User: The target is a bacterial peptide-methionine (R)-S-oxide reductase: MKKDKEYWKKNLDKMSYEVLRNAATEMPFSGKYNMFFDNGLYKCKGCGNVLFDSKSKFDSGCGWPSFDECIKGSIIYKEDNSLNRKRTEILCSNCDGHLGHVFDDGPTETGLRYCVNSASLNFKKD

The starting nanobody is: DVQLQESGGGLVQAGGSLRLSCAASGSTSFILVMGWWRQAPGKEREFVARISRGGRTTLADSVKGRFTISIDSAENTLALQMNRLKPEDTAVYYCFALNSGRYWGQGTQVTVSS

Modelled complex:
């Protein structure tokens, strides 16, 4: 999916635009999905691509929504060497919107922690 | 997509050792986790070991101290060294890989005779 800057500015609130298009990070503990555990699906706020199932969500204590597995094919990974750290950035596979990062310190069977900005997500209840 | 091929299974006496290998091909540049699960007849598939892209390893309690997992990142080849094998380790061993999908090999049989 390919759209210009004005499309995204028109169709996204400011925080979601800054996260999805400029790779900003929302403040920890500030996002509406941080302590949210209803059953349903998390979609990319930019393009509606289904990214995570609530069954994969867990409380990490880190201040951002956390998931241990993504929906098949929904995520693209990139090396992120910013801040003198080696991290793996996660992006929406459909619109390339920045979502956050994935880490290998997860407590569940996958060992993964997808650390995702609430501002990059829309929830659809089951 | 990621394709996985296991090798190294076989028949071994209790107390013996085997080394399993899993070769990954296809879209391998961002595999986040590789590992091993096993399934004995009439049982559900159970976790054995995993290794992350960053080198963090986790083993099931039932195999700690006996099995070692490693990866040759240059060849995208996963290995499971299995020592002091017991009859209860008898199972089909499946390689798995995880990125934006969960991928499985076809399995390799390990049979440990008493």
């Amino acid at each position: 999916m390919k759209k210009d800057k004005e499309y995204w500015k028109k169709n996204l609130d400011k925080m979601s635009y800054e996260v999805l298009r400029n790779a900003a990070t929302e403040m920890p503990f500030s996002g509406k999905y941080n302590m949210f555990f209803d059953n349903g699906l998390y979609k990319c706020k930019g393009c509606g691509n289904v990214l995570f199932d609530s069954k994969s969500k867990f409380d990490s204590g880190c201040g951002w929504p956390s998931f241990d597995e993504c929906i098949k094919g929904s995520i693209i990974y990139k090396e992120d060497n910013s801040l003198n750290r080696k991290r793996t950035e996660i992006l929406c596979s459909n619109c390339d919107g920045h979502l956050g990062h994935v880490f290998d310190d997860g407590p569940t069977e996958t060992g993964l922690r997808y650390c995702v900005n609430s501002a990059s997500l829309n929830f659809k209840k089951d | 997509d990621v394709q996985l091929q296991e090798s190294g299974g076989g028949l071994v006496q209790a107390g013996g050792s085997l080394r399993l290998s899993c070769a990954a091909s296809g879209s391998t540049s961002f595999i986040l986790v590789m590992g091993w699960w096993r399934q004995a007849p009439g049982k559900e598939r159970e976790f054995v070991a995993r290794i992350s892209r960053g080198g963090r390893t986790t083993l099931a309690d039932s195999v700690k101290g006996r099995f070692t997992i490693s990866i040759d990142s240059a060849e995208n080849t996963l290995a499971l060294q299995m020592n002091r094998l017991k009859p209860e380790d008898t199972a089909v061993y499946y390689c798995f890989a995880l990125n934006s999908g969960r991928y499985w090999g076809q399995g390799t049989q390990v049979t440990v005779s008493s």

Where do they meet?

Expert: The nanobody covers target strands bearing Tyr77, Thr88, Val102 and Tyr114, and loops around Gly73, Asp104 and Thr110. Numbering is sequential along each chain, not by an antibody scheme. Replaced residues are the nanobody's, and their contact partners are the target's. Every structure and effect on binding here comes from computation, not experiment.

User: The starting nanobody is our working design. Is it predicted to be a worse binder after Val33Gln and Arg50Leu?

Expert: Yes, far worse. Val33 in CDR1 rests against Leu112, while Arg50 in CDR2 touches Thr110 and hydrogen-bonds to the Glu109 backbone. Glutamine makes the first contact polar, and leucine cannot supply that bond. The mutant has no reliable pose, and neither replacement can be singled out.

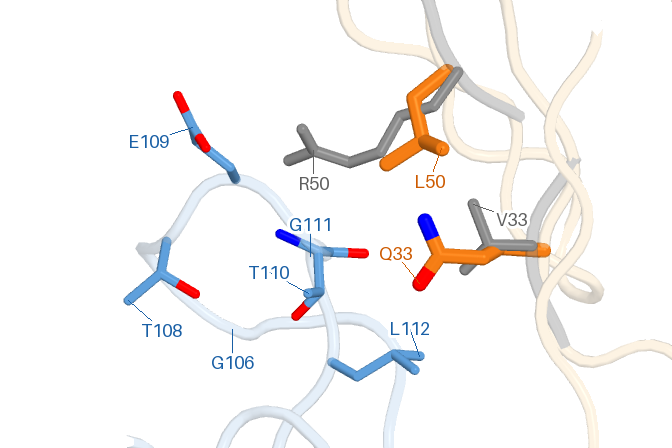
Val33Gln and Arg50Leu laid onto the earlier pose near target Glu109, Thr110 and Leu112, with old side chains gray, new ones orange and target residues blue. Only one of the repeated predictions is pictured each time, with dashes for its possible hydrogen bonds; the discussion ignores those that don't recur across predictions.

User: Does Leu32Phe undermine what the working design does well?

Expert: Yes, predicted binding falls sharply. Leu32 in CDR1 nestles among Tyr77, Val102 and Leu112. With phenylalanine, no dependable pose emerges, perhaps because the ring is too bulky for this hydrophobic patch.

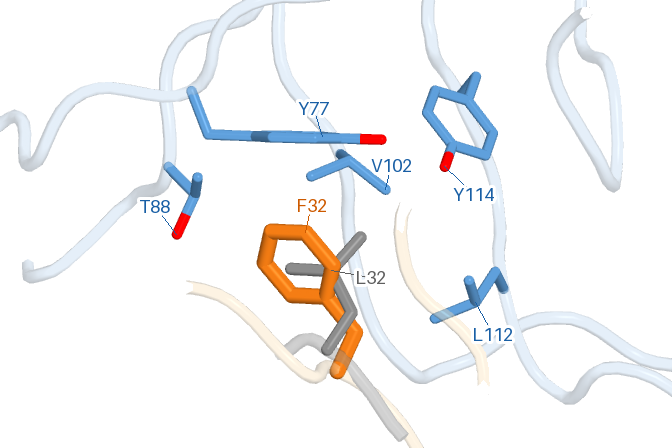
Leu32Phe beside target Tyr77, Val102 and Leu112.

User: Is the Tyr103Asn mutant expected to bind less well?

Expert: Yes, it is predicted to bind more weakly. Tyr103 in CDR3 only grazes Lys72, and asparagine makes no lasting contact. So small a loss explains little; the ring may also support its own loop.

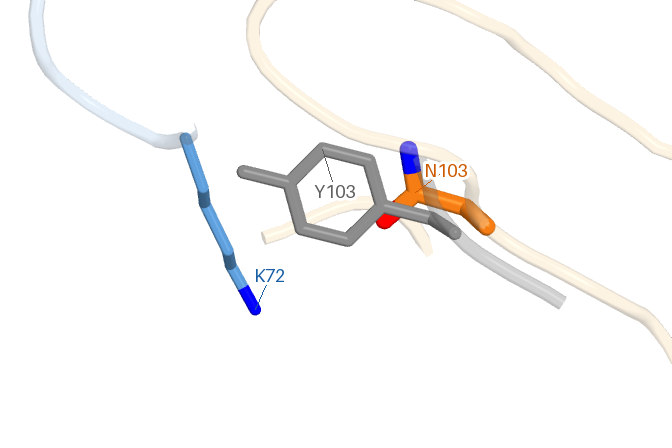
Tyr103Asn near target Lys72.

User: Up, down or flat: how does Leu98His with Tyr103Gln affect predicted binding?

Expert: Down, steeply. Leu98 in CDR3 lies against Thr110, and Tyr103 brushes Lys72, but the mutant cannot be placed with confidence. Polar histidine may suit the Thr110 contact poorly, though either replacement could be responsible.

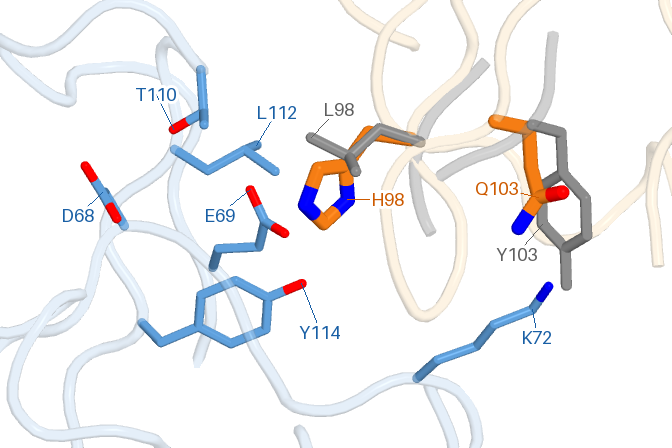
Leu98His and Tyr103Gln with target Lys72, Thr110 and Leu112.

User: Is the nanobody a worse binder after Asn99Gln?

Expert: No, it is predicted to bind better, and this mutant becomes the working design. Both residues hydrogen-bond through their backbone to Tyr77 and Tyr114. The gains are nearby: the binder's Ser100 adds hydrogen bonds to the Gly73 and Ser74 backbones, and its Tyr103 settles against Lys72. Glutamine may help CDR3 seat itself.

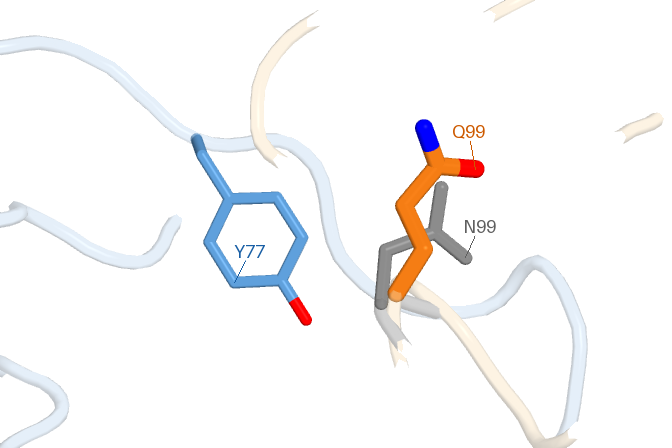
Asn99Gln beside target Tyr77.

User: Do Thr57Ile and Thr58Ala undermine the working design?

Expert: No, they are predicted to build on it, and both are kept. Neither CDR2 position holds a steady target contact before or after, so the contacts explain nothing, and the credit cannot be divided.

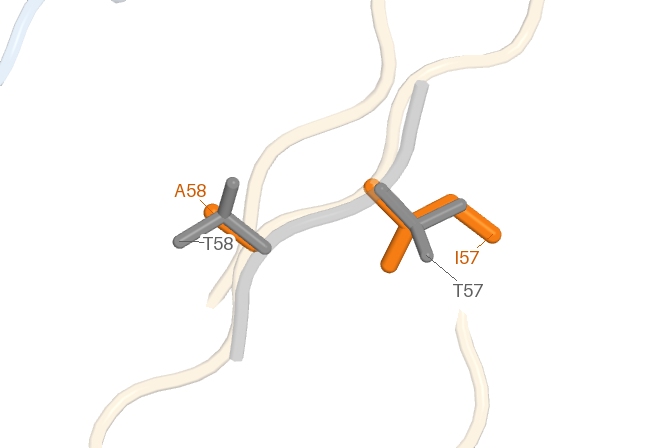
Thr57Ile and Thr58Ala, with no target residue close enough to show.

User: Would one expect Leu98Ile to bind less well?

Expert: No, better binding is expected, so it joins the working design. Leucine by now touches both Thr110 and Leu112, as does isoleucine, while the binder's Arg102 stops packing against Glu69. The contacts leave the gain unexplained, though branching nearer the backbone may improve the fit.

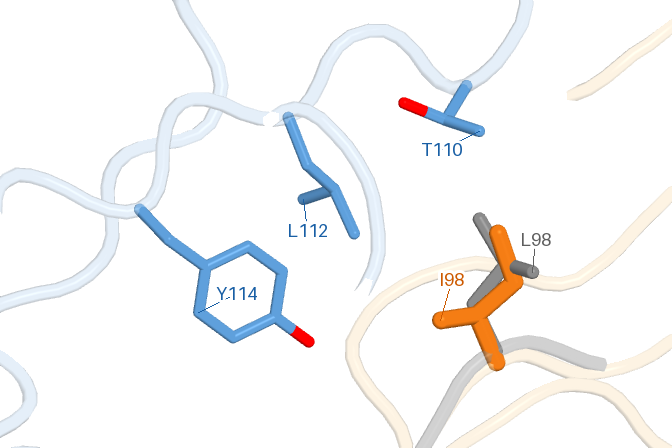
Leu98Ile against target Thr110 and Leu112.

User: Up, down or flat for Ile98Gly?

Expert: Far down, by prediction. Isoleucine's packing on Thr110 and Leu112 shrinks to a faint touch of Leu112. The binder's Arg50 loses Thr110 and its Leu32 loses Tyr77, despite new contacts elsewhere with Glu109 and Gly111. Hydrophobic bulk here seems to brace the surrounding interface.

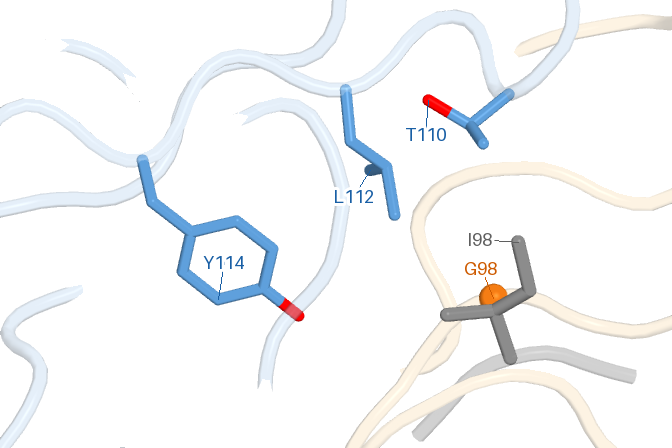
Ile98Gly beside target Thr110 and Leu112.

User: Is the nanobody a worse binder after Ser100Trp and Gly101Glu in CDR3?

Expert: Yes, it is modelled as much worse. Ser100 hydrogen-bonds to the backbones of Gly73, Ser74 and Ile75; tryptophan trades those bonds for packing on Cys70, Lys72, Gly73 and Tyr77. Gly101 skims Cys70 and Lys72, whereas glutamate forms a salt bridge with Lys72, from which the binder's Tyr103 withdraws. The new contacts apparently cannot repay the losses, though the replacements' shares are unknown.

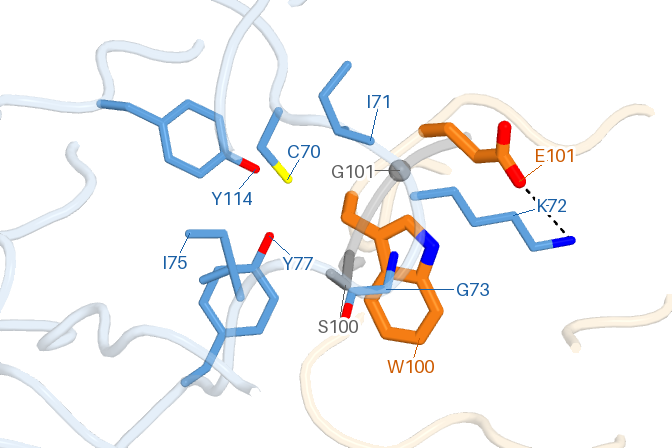
Ser100Trp and Gly101Glu near target Lys72, Gly73 and Tyr77.

User: Does Phe30Asn undermine the working design?

Expert: Yes, predicted binding weakens. Phe30 in CDR1 spreads across Tyr77, Lys78, Glu79 and Thr88, while asparagine reaches only Tyr77. The binder's Gln99 also loses its bond to Tyr114. A new hydrogen bond from its Arg53 to Thr88 seems a poor substitute for the broad ring.

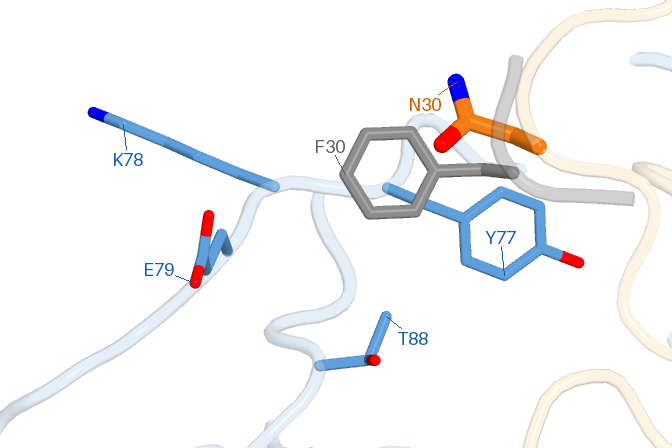
Phe30Asn beside target Tyr77, Lys78, Glu79 and Thr88.

User: Is the current working design expected to bind less well with Leu32Phe?

Expert: Yes, it is predicted to bind far more weakly. This time there is a pose: phenylalanine keeps leucine's three partners and adds Thr88, but the binder's Arg50 loses its bond to the Thr110 backbone. The larger ring may nudge the nanobody out of position, so extra contact need not mean better fit.

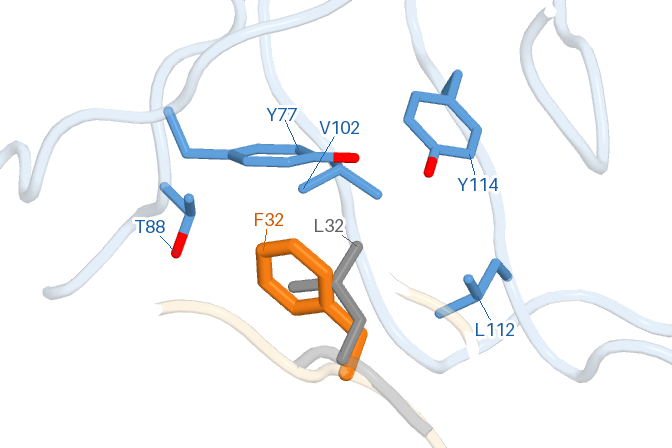
Leu32Phe among target Tyr77, Thr88, Val102 and Leu112.

User: Up, down or flat for Gly101Leu?

Expert: Sharply down in the prediction. Leucine presses on Lys72, which glycine hardly reaches, but hydrogen bonds vanish from the binder's Ser100 to Gly73, its Gln99 to Tyr114 and its Arg50 to Thr110. The loop may need glycine's small size or unusual backbone freedom.

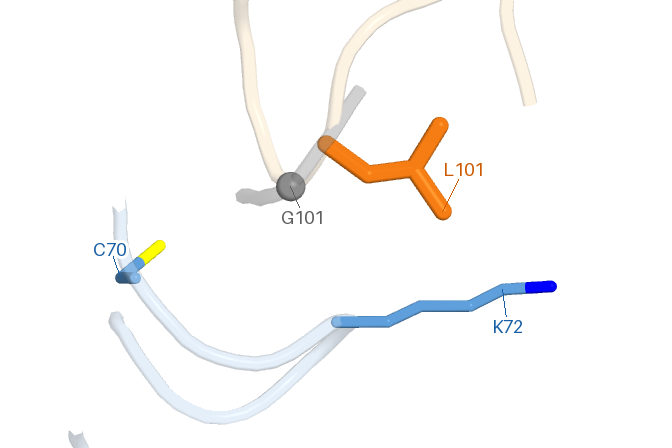
Gly101Leu near target Cys70 and Lys72.

User: Is the nanobody a worse binder after Phe30Leu and Leu32Val?

Expert: Yes, it is predicted to bind far worse. Position 30 retains only Tyr77, position 32 keeps Tyr77 and Leu112 but loses Val102, and the binder's Gln99 lets go of Tyr114. Both side chains stay hydrophobic, but together they probably cover too little surface.

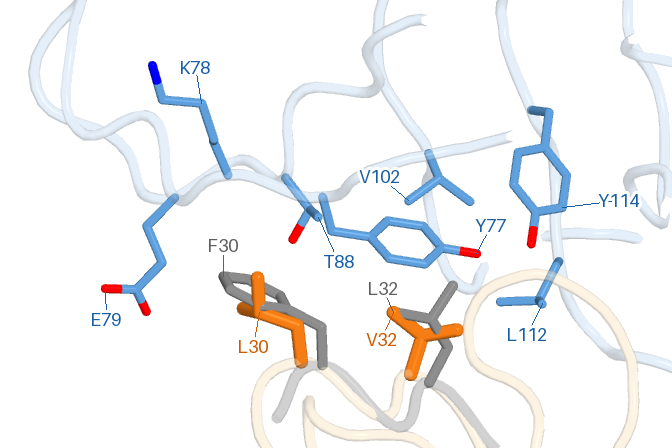
Phe30Leu and Leu32Val with target Tyr77, Thr88, Val102 and Leu112.

User: Does Phe30Leu alone undermine the working design?

Expert: Yes, predicted binding declines. Like asparagine, leucine keeps Tyr77 but gives up Lys78, Glu79 and Thr88, and the binder's Gln99 again loses Tyr114. Hydrophobicity alone seems insufficient here. The drop is milder than for the pair, suggesting that Leu32Val carries its own cost.

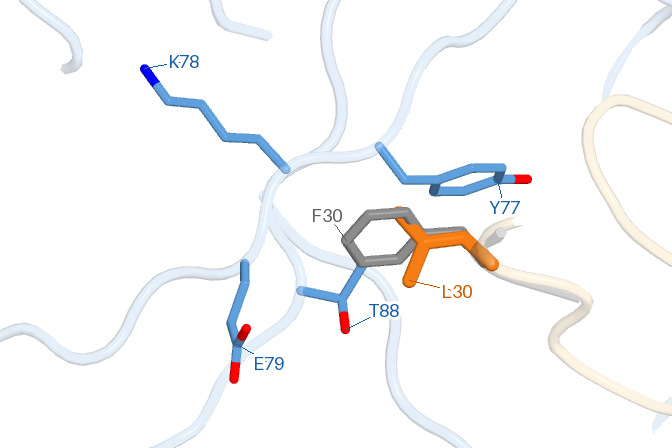
Phe30Leu beside target Tyr77, Lys78, Glu79 and Thr88.

User: Would one expect Arg50Ile to bind less well?

Expert: Yes, it is expected to bind more weakly. Arginine lies along Glu109 and Thr110 and hydrogen-bonds to both backbones. Isoleucine, shorter and nonpolar, merely skirts that loop. The binder's framework Phe47 gains contact with Glu109, apparently too little to compensate.

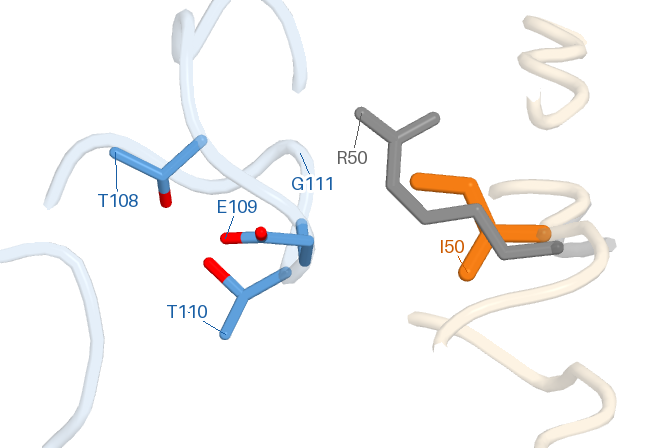
Arg50Ile near target Glu109, Thr110 and Gly111.

User: Up, down or flat for Gly101Arg?

Expert: Predicted binding goes far down. Unlike glycine, arginine leans on Lys72, bringing like charges together. The binder's Arg50, Gln99 and Ser100 each lose a hydrogen bond. Repulsion may contribute, but neutral leucine fares badly too, as does the mutant containing glutamate, so losing glycine is the likelier common cause.

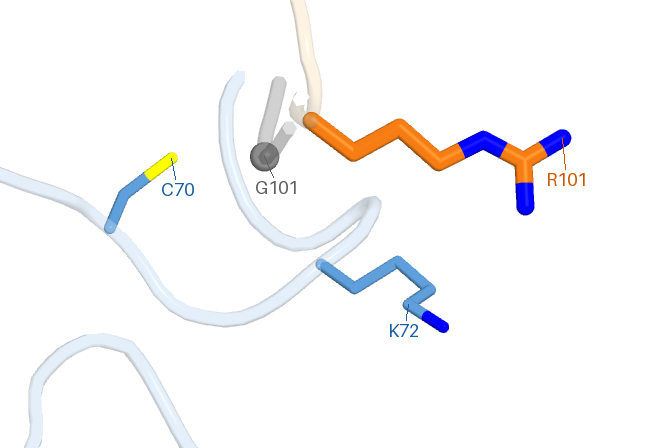
Gly101Arg near target Cys70 and Lys72.

User: Is the nanobody a worse binder after Ser100Gly?

Expert: Yes, much worse by prediction. Glycine keeps the backbone-to-backbone bond with Gly73 and gains one to Tyr77, but serine's side-chain bonds to Gly73, Ser74 and Ile75 disappear. The binder's Gln99 loses both tyrosine bonds, and its Arg50 loses the bond to Thr110. The hydroxyl probably anchors CDR3.

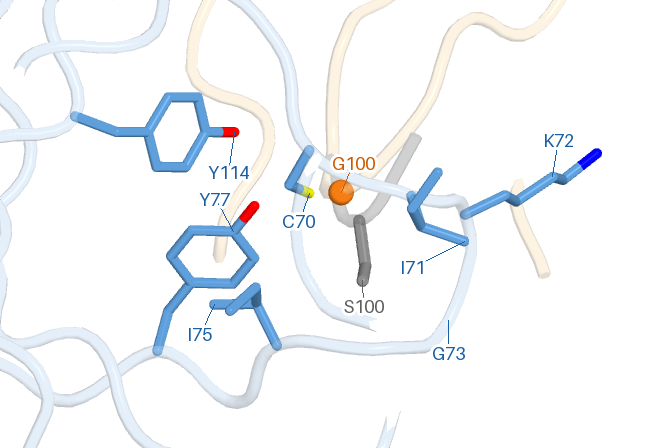
Ser100Gly beside target Gly73, Ile75 and Tyr77.

User: Do Val33Phe and Ser100Thr undermine the working design?

Expert: Yes, they are predicted to undermine it severely. Phenylalanine extends valine's Leu112 contact to Asp104 and Gly111, while threonine, despite its hydroxyl, keeps only the backbone-to-backbone bond with Gly73. The binder's Arg50 and Gln99 lose their bonds to Thr110 and Tyr114, respectively. Crowding at either position could be responsible.

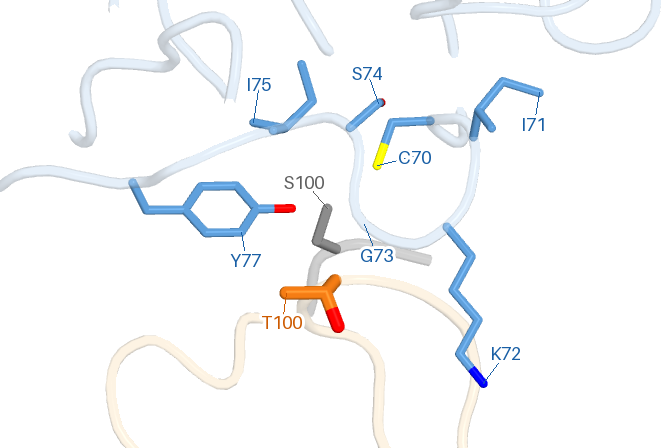
Ser100Thr beside target Gly73, Ser74 and Ile75.

User: Which design comes out best overall?

Expert: The one carrying Thr57Ile, Thr58Ala, Leu98Ile and Asn99Gln, which has a confidently modelled interface and is predicted to bind far better than the start: DVQLQESGGGLVQAGGSLRLSCAASGSTSFILVMGWWRQAPGKEREFVARISRGGRIALADSVKGRFTISIDSAENTLALQMNRLKPEDTAVYYCFAIQSGRYWGQGTQVTVSS

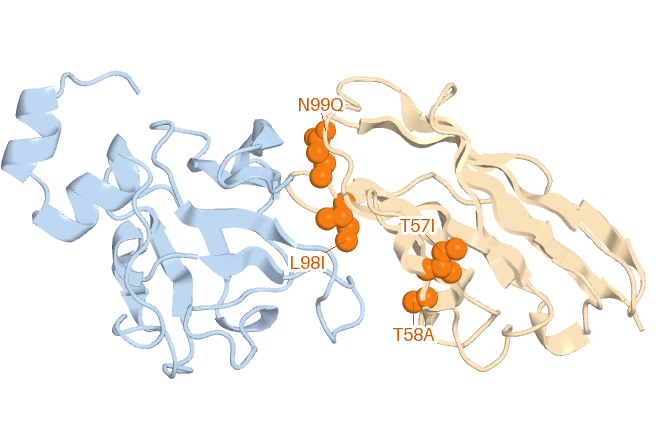
The final complex, with the target pale blue, the binder pale orange and side chains that differ from the start as orange spheres.

User: What does this target want from a binder?

Expert: The predictions favor closely fitted hydrophobic side chains: the binder's broad Phe30 over the Tyr77 strand, its medium-sized Leu32 among Tyr77, Val102 and Leu112, and its Ile98 against Thr110 and Leu112.

They also favor hydrogen bonds to the target's loop backbones, from a long Arg50 at Glu109 and Thr110 and a small Ser100 at Gly73 through Ile75. Around that serine, the binder does best with Gln99, whose backbone engages Tyr77 and Tyr114, with Gly101, and with Tyr103 against Lys72. Its Arg56 forms a salt bridge with Asp104, and its Arg102 with Glu69 and Glu109, though neither is tested by replacement. Ile57 and Ala58 are favored only as a pair.

The predictions argue against shrinking binder positions 30 or 98, resizing 32, making 50 nonpolar, or replacing Ser100 or Gly101. Added contacts tend not to pay when they disturb the existing hydrogen bonds.